# Side-chain swaps in a minibinder against a Giardia trafficking protein

The target is a trafficking protein particle complex subunit from Giardia intestinalis.

Target sequence: MPPLQFYVYRRSGALLYFRAFEHADDAPMDMLAGLLFALRRSSVALTPGEDARLEFFKTDTYTCHIYETASGYWFVFLTRPESKPLSDELQAIYRDIFVPTVVKNLEWIPATSFQNNEAFTHALDLVVKNMPD

Starting binder: SKAEEYAEQVIELLEKVPNIPESIKKVMAPLLELAASGLGEEELKKRVKKAAKENGVPPKNVELLFDDVVFLKEFIKKQ

Backbone model:
Amino acid sequence: MPPLQFYVYRRSGALLYFRAFEHADDAPMDMLAGLLFALRRSSVALTPGEDARLEFFKTDTYTCHIYETASGYWFVFLTRPESKPLSDELQAIYRDIFVPTVVKNLEWIPATSFQNNEAFTHALDLVVKNMPD
Amino acid sequence: SKAEEYAEQVIELLEKVPNIPESIKKVMAPLLELAASGLGEEELKKRVKKAAKENGVPPKNVELLFDDVVFLKEFIKKQ
């Protein structure tokens, strides 16, 4: 199933990038950040010394897929509930798109928005277009 | 308040997610309420310690949890 939306958050909760591939309500975007922070911080407090990283969660309405980088960026796909896990695809977007087009862009200030980065958007759109149905 | 409305929406979403451990859900709902409550830091710390004890948070992690609630409070204010 193709994803509905894509997000990049900084660990601070700042939205750095957003792309909708199908129509979706903006309200989940704000609540999603709050939910991800709440889950991440509780998992650490409840399970110290274990890897408690959340890779996805499902609701009746959508599945949220998450990849957290070591540098504190959260890459997020929002999909229909039936979708298979997309953690590997998110890792590939980090490695093959974000690093070459955003990180290696000398004009980009780290941890800030890259919403207007056309090279990133173009590469992202191609990856999403080529995802299996 | 807007902070309380935001926290309630996140709690409502959290309660509908079936693959999150119940132990996490039980801790997160009261912490989100406390982060949005507008309580002063002294009363907030007292309430966080009480909620942590009631939900089985190890005593060594209670201070980390309070730091997380303070962080969530500032995060919610920015929303």

All structures here were computed, and every effect on binding is a prediction drawn from them, not a measurement.

## Y6T/Q9R

The first mutant carried Y6T/Q9R, and its predicted hold on the target was looser than that of the starting binder. Both swaps lay in the binder's first helix. Neither design settled into a reliable pose, so no contacts could explain the difference. The starting binder remained the template, meaning the best design so far and the parent of the next mutant.

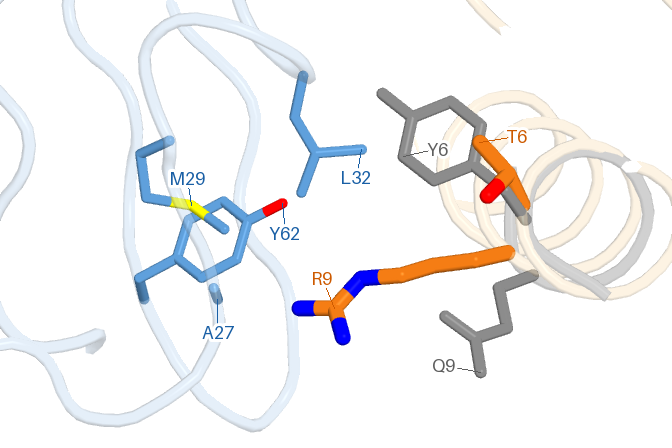
Y6T/Q9R near target A27, M29, L32 and Y62, with the old binder overlaid on the new pose, old side chains in gray, new ones in orange and target residues in blue. Each close-up shows one of several predicted models, with close polar atoms joined by dashes; the text goes by what most predictions agree on, which may be fewer bonds.

## Q9K/L13E/I24T

The Q9K/L13E/I24T mutant was predicted to bind better and became the template. A well-defined pose now appeared. In the first helix, K9 formed a salt bridge with target D30 and lay against M31, while E13 packed among target M29, M31, L35 and Y62 and hydrogen-bonded to that tyrosine. In the second helix, T24 rested on target L46.

Lysine and glutamate both have a nonpolar stem and a charged tip, which can suit a hydrophobic patch with polar partners at its rim. The three swaps arrived together, however, so none could take the credit alone.

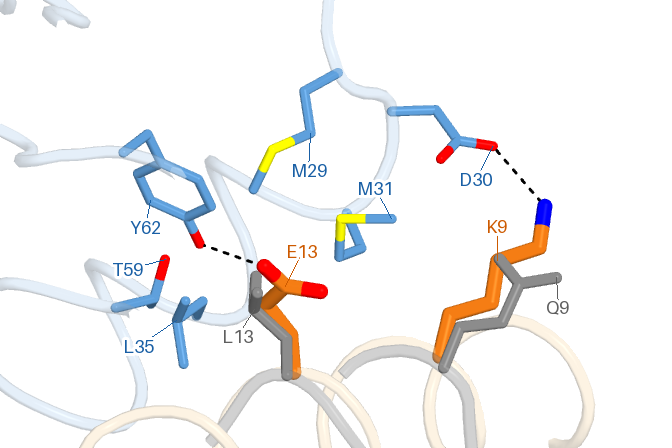
L13E and Q9K beside target M29, D30, M31, L35, T59 and Y62.

## P18F

Modeling placed P18F below the template. P18, in the loop after the binder's first helix, had only grazed target K58 and T59, and with phenylalanine the pose became uncertain. A bulky aromatic ring may have been a poor match for this polar edge of the target.

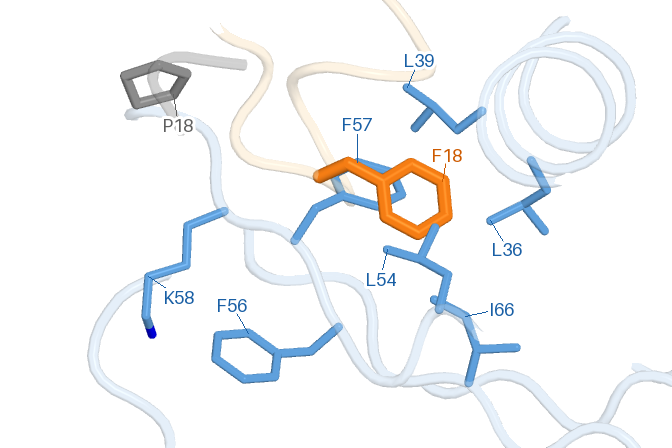
P18F overlaid on the earlier pose, near target L39, L54, F56, F57 and K58.

## K16M/K78R

After K16M/K78R, the binder was expected to hold on more loosely than the template, and it no longer docked convincingly. K16, late in the first helix, had leaned on target T59, whereas K78 in the fourth helix had no consistent partner. Losing a positive charge near the target's acidic D60 may have mattered, but the swaps were not tested separately.

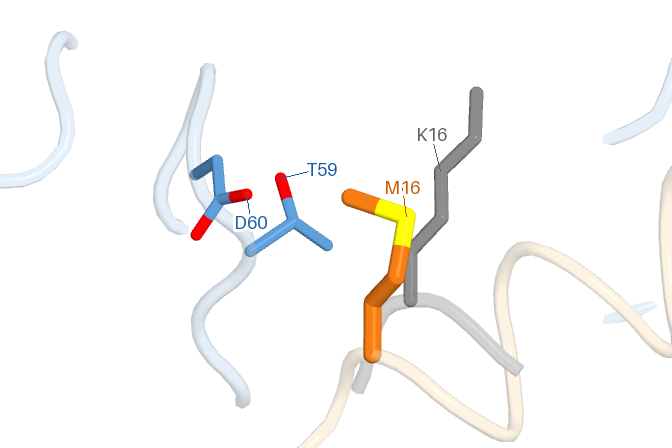
K16M beside target T59 and D60.

## V10Y

Predicted binding under V10Y was impaired. V10, in the first helix, had sat against target G34 and L35, and the mutant had no dependable pose. Glycine lacks a side chain and lets a neighboring helix approach closely, so a tyrosine probably took up more room than this spot offered.

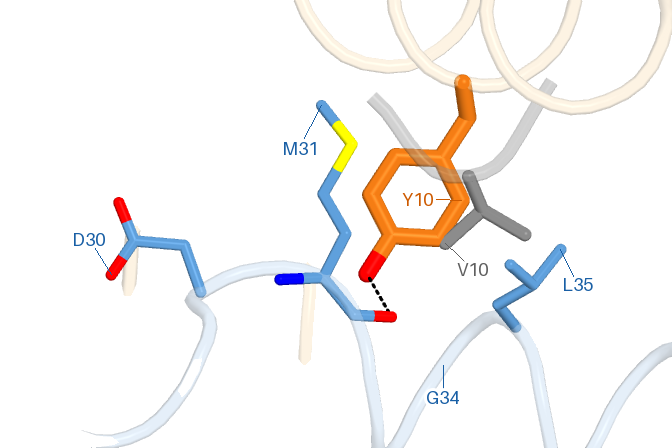
V10Y facing target D30, M31, G34 and L35.

## K9L/D68M/F71Y

I read K9L/D68M/F71Y as a predicted loss for binding. In the template, K9 had paired with target D30. In the fourth helix, D68 had paired with target R41, and F71 had packed against F37 and R41. The mutant removed the charges behind both salt bridges and added a hydroxyl to the ring, and its placement became unreliable. Any of the three swaps could have been responsible.

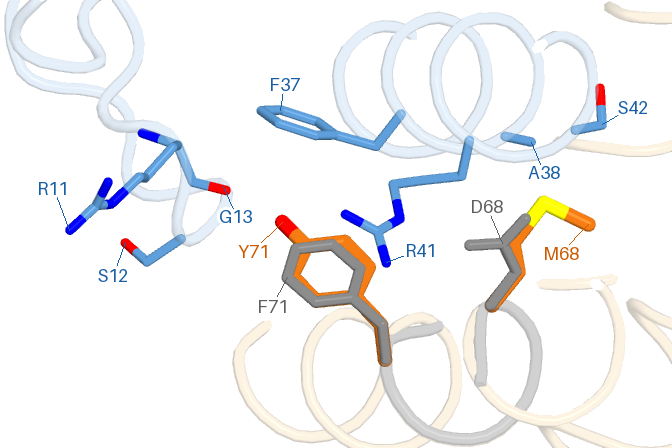
F71Y and D68M overlaid on the earlier pose, near target R11, S12, F37, R41 and S42.

## P18K

The next swap was P18K, and the predicted grip became far tighter. Where proline had made only glancing contact, K18 formed a backbone-to-backbone hydrogen bond with target K58, packed against T59 and D60, and made a salt bridge with D60. Nearby, binder N19 gained a hydrogen bond to the backbone of target F56 and contact with F57, while binder M28 reached target L39.

Proline has no backbone NH and restricts the shape of a loop, so replacing it may have helped the loop line up along the target's strand. Yet phenylalanine had also removed the proline and fared worse, which suggested that the flexible, positive side chain mattered too. This mutant became the template.

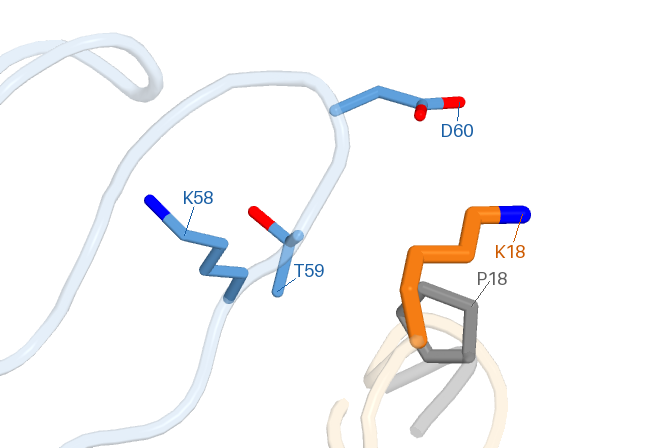
P18K beside target K58, T59 and D60.

## M28V

The M28V mutant brought no predicted gain or loss. M28, in the second helix, had spanned target A38, L39 and S42, whereas the shorter valine reached only A38. New contacts from binder V27 to target L46 and from binder L64 to target A45 may have compensated. The template kept its methionine.

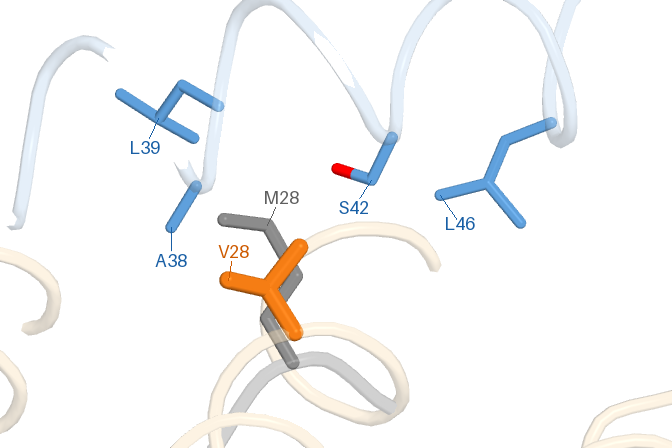
M28V near target A38, L39, S42 and L46.

## F75H

F75H came out level with the template in predicted binding and was not kept. F75, in the fourth helix, had covered target S12, G13, A33 and G34, but the smaller, more polar histidine only brushed the last three. Binder M28 also lost target L39, and binder F71 lost target R41. The contacts did not explain why this thinner packing cost so little.

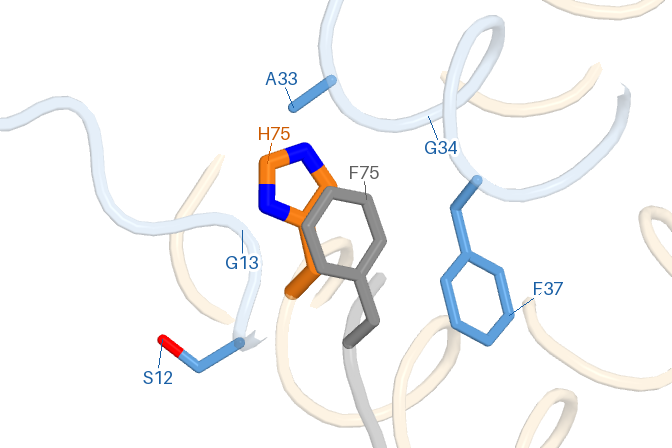
F75H near target S12, G13, A33, G34 and F37.

## L14I

After L14I, the modeled binder held on about as tightly as before. Both side chains packed from the first helix against target L35 and L39, so this hydrophobic patch seemed to accept either branching pattern. Other contacts shuffled: binder I20 moved from target L39 to L54, V27 replaced T24 against target L46, and M28 lost target S42. The template was unchanged.

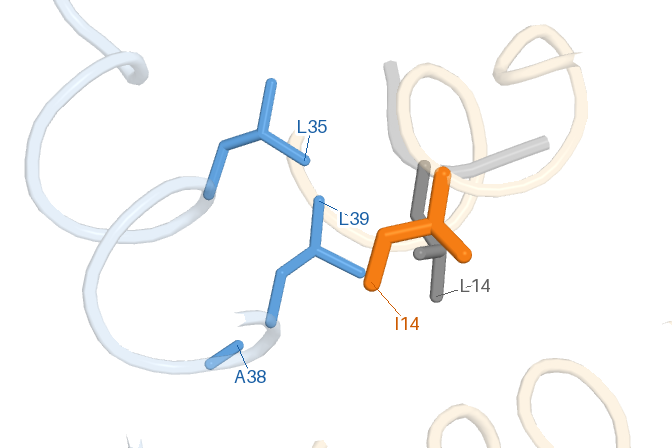
L14I against target L35, A38 and L39.

## L65V/F75M

Predicted binding was preserved under L65V/F75M, two swaps in the fourth helix. L65 had rested on target A45, which valine scarcely reached. M75 kept target S12, G13 and A33 and exchanged G34 for F37. With small gains and losses elsewhere, the pair offered no net advantage and was set aside, although opposing effects could have canceled.

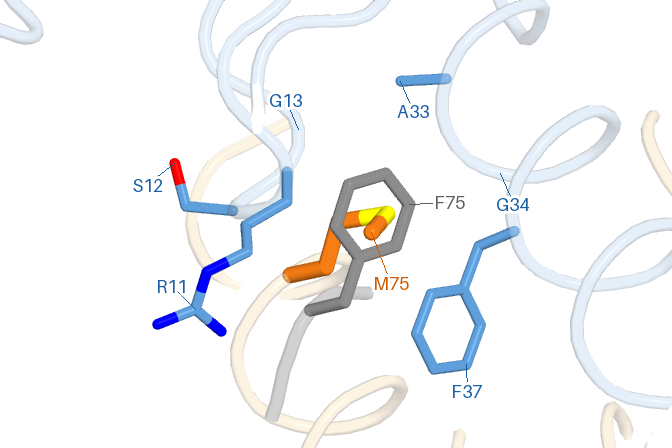
F75M near target R11, S12, G13, A33, G34 and F37.

## K18R

I took K18R to be neutral for predicted binding. Arginine retained the backbone hydrogen bond to target K58, the contact with T59 and the salt bridge to D60, giving up only some packing on D60. This supported the idea that a long, positive side chain suited the loop. Lysine stayed in the template.

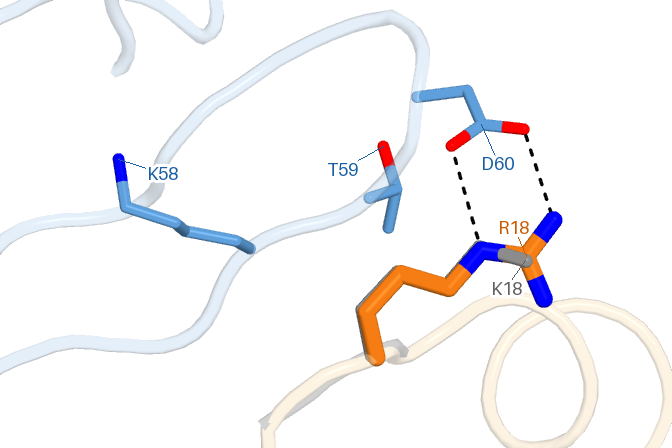
K18R beside target K58, T59 and D60.

## M28V/D68N

The next mutant combined M28V/D68N, and its computed hold on the target was tighter. V28 again touched only target A38, with the same added contacts from binder V27 and L64. At position 68, aspartate's salt bridge to target R41 gave way to asparagine's hydrogen bonds with both R41 and S42.

Because M28V alone had been neutral on the same template, D68N was the likely source of the gain, at least in this pairing. An amide can both donate and accept hydrogen bonds and costs less to bury than a charge, which may have outweighed the lost salt bridge. Both swaps were carried forward.

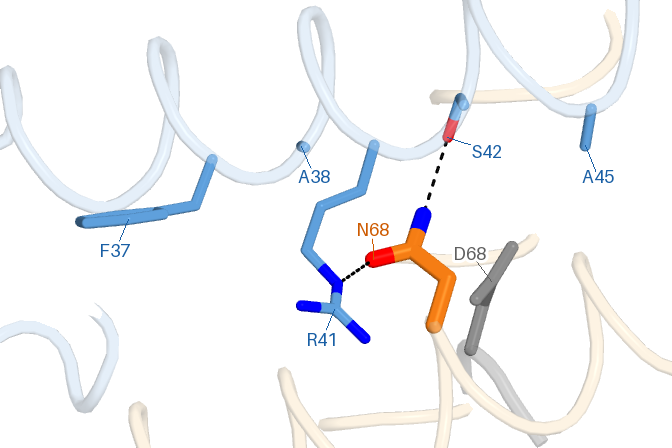
D68N near target F37, A38, R41, S42 and A45.

## F75L

The F75L mutant was predicted to bind better and became the template. Phenylalanine had been lying on target G13, A33 and G34; leucine kept the first two and met F37 instead of G34. A compact, branched hydrophobe may have fitted this surface more neatly than a ring. Reaching F37 was probably not the whole reason, since methionine had also done so, alongside L65V, without a net gain.

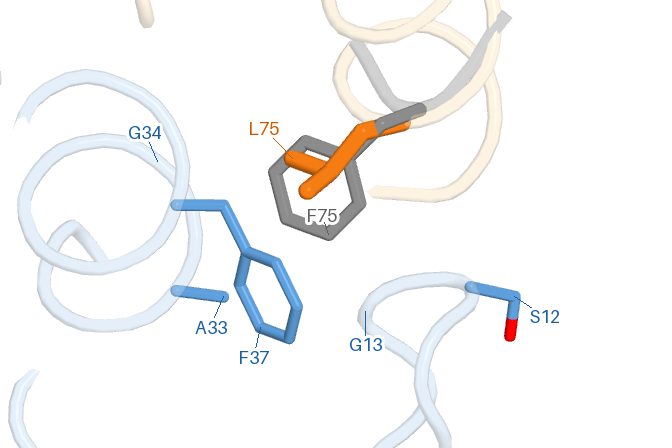
F75L near target S12, G13, A33, G34 and F37.

## V27A/N61D/L72T

The predictions put V27A/N61D/L72T far below the template. Binder A27 still touched target L46, but the fourth helix lost several attachments. N61 had hydrogen-bonded to the backbone of target A45 and packed on P48, whereas D61 merely skimmed P48. L72 had packed on target A38, whereas T72 found no lasting partner. Binder L65 also lost target A45, and N68 lost its bond to target S42, despite gaining one to the R41 backbone.

Aspartate's side chain cannot donate a hydrogen bond to a backbone carbonyl, and threonine is shorter and more polar than leucine. Both were plausible causes, though neither swap was isolated.

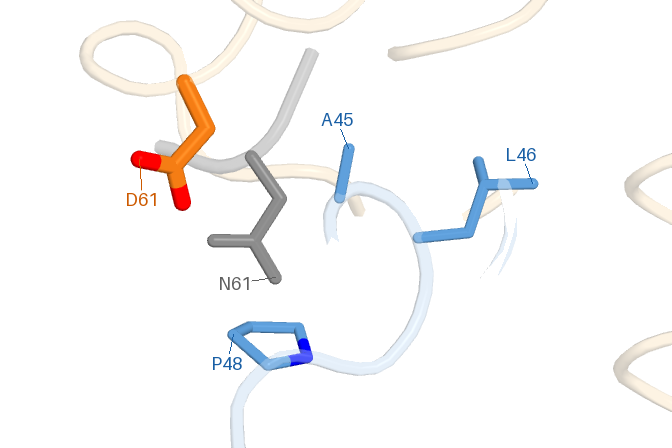
N61D beside target A45, L46 and P48.

## E15K/T24L

After E15K/T24L, the binder was expected to hold on about as tightly as the template. Position 15, in the first helix, made no regular target contact with either charge. L24 spread over target L39, S42, S43 and L46, where threonine had touched only L46, but binder I20 lost target L39 and L54. Packing seemed to have been redistributed rather than added, and the swaps were not kept.

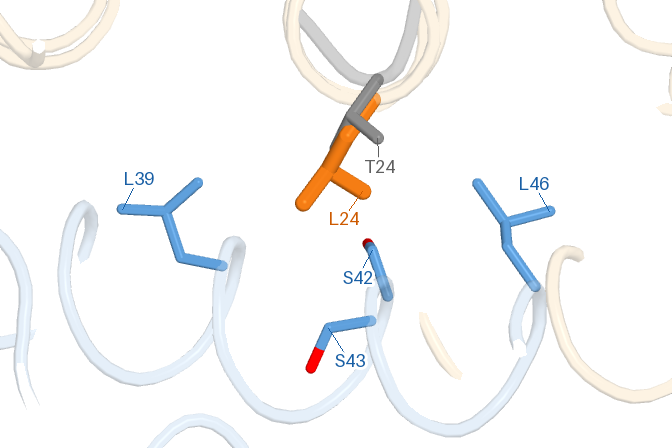
T24L against target L39, S42, S43 and L46.

## What the target asks of a binder

The best design carried Q9K/L13E/P18K/I24T/M28V/D68N/F75L. It had a well-defined modeled interface and was predicted to bind far better than the starting binder.

Final binder: SKAEEYAEKVIEELEKVKNIPESTKKVVAPLLELAASGLGEEELKKRVKKAAKENGVPPKNVELLFDNVVFLKELIKKQ

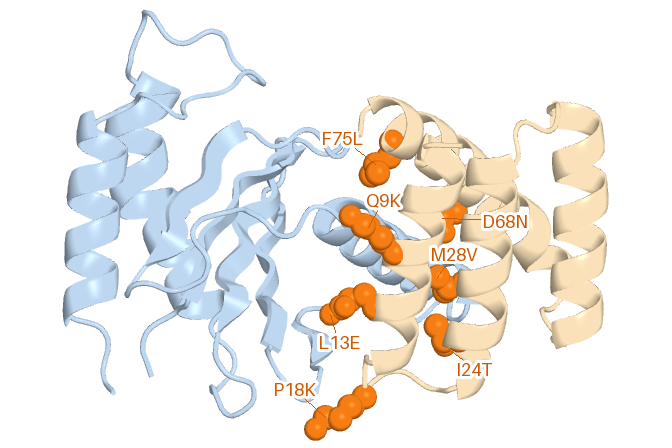
The final complex, with the target in pale blue, the binder in pale orange and side chains that differ from the start as orange spheres.

The predictions favored a nonpolar core against the target's helical stretch from M31 to L46. That meant a small residue at binder position 10 against target G34 and L35, and leucine or isoleucine at 14 against L35 and L39. Leucine did best at 75, against target G13, A33 and F37. Binder F71 and L72 added packing on target F37 and A38, though neither was varied alone. Positions 24 and 28 appeared tolerant of different sizes.

Around that core, the predictions favored well-matched polar groups. The clearest was lysine or arginine at binder position 18, pairing with target D60 while the loop bonded to the backbone of F56 and K58. Asparagine at 68 suited target R41 and S42. With support only from combined swaps, the models also favored binder K9 opposite target D30, E13 opposite Y62, and N61 at the backbone of A45.

The models argued against a bulky ring at binder position 10, and against proline or phenylalanine at 18. They also disfavored the combinations that stripped charges from 9 and 68 or from 16, and especially the one that removed both the amide at 61 and the leucine at 72.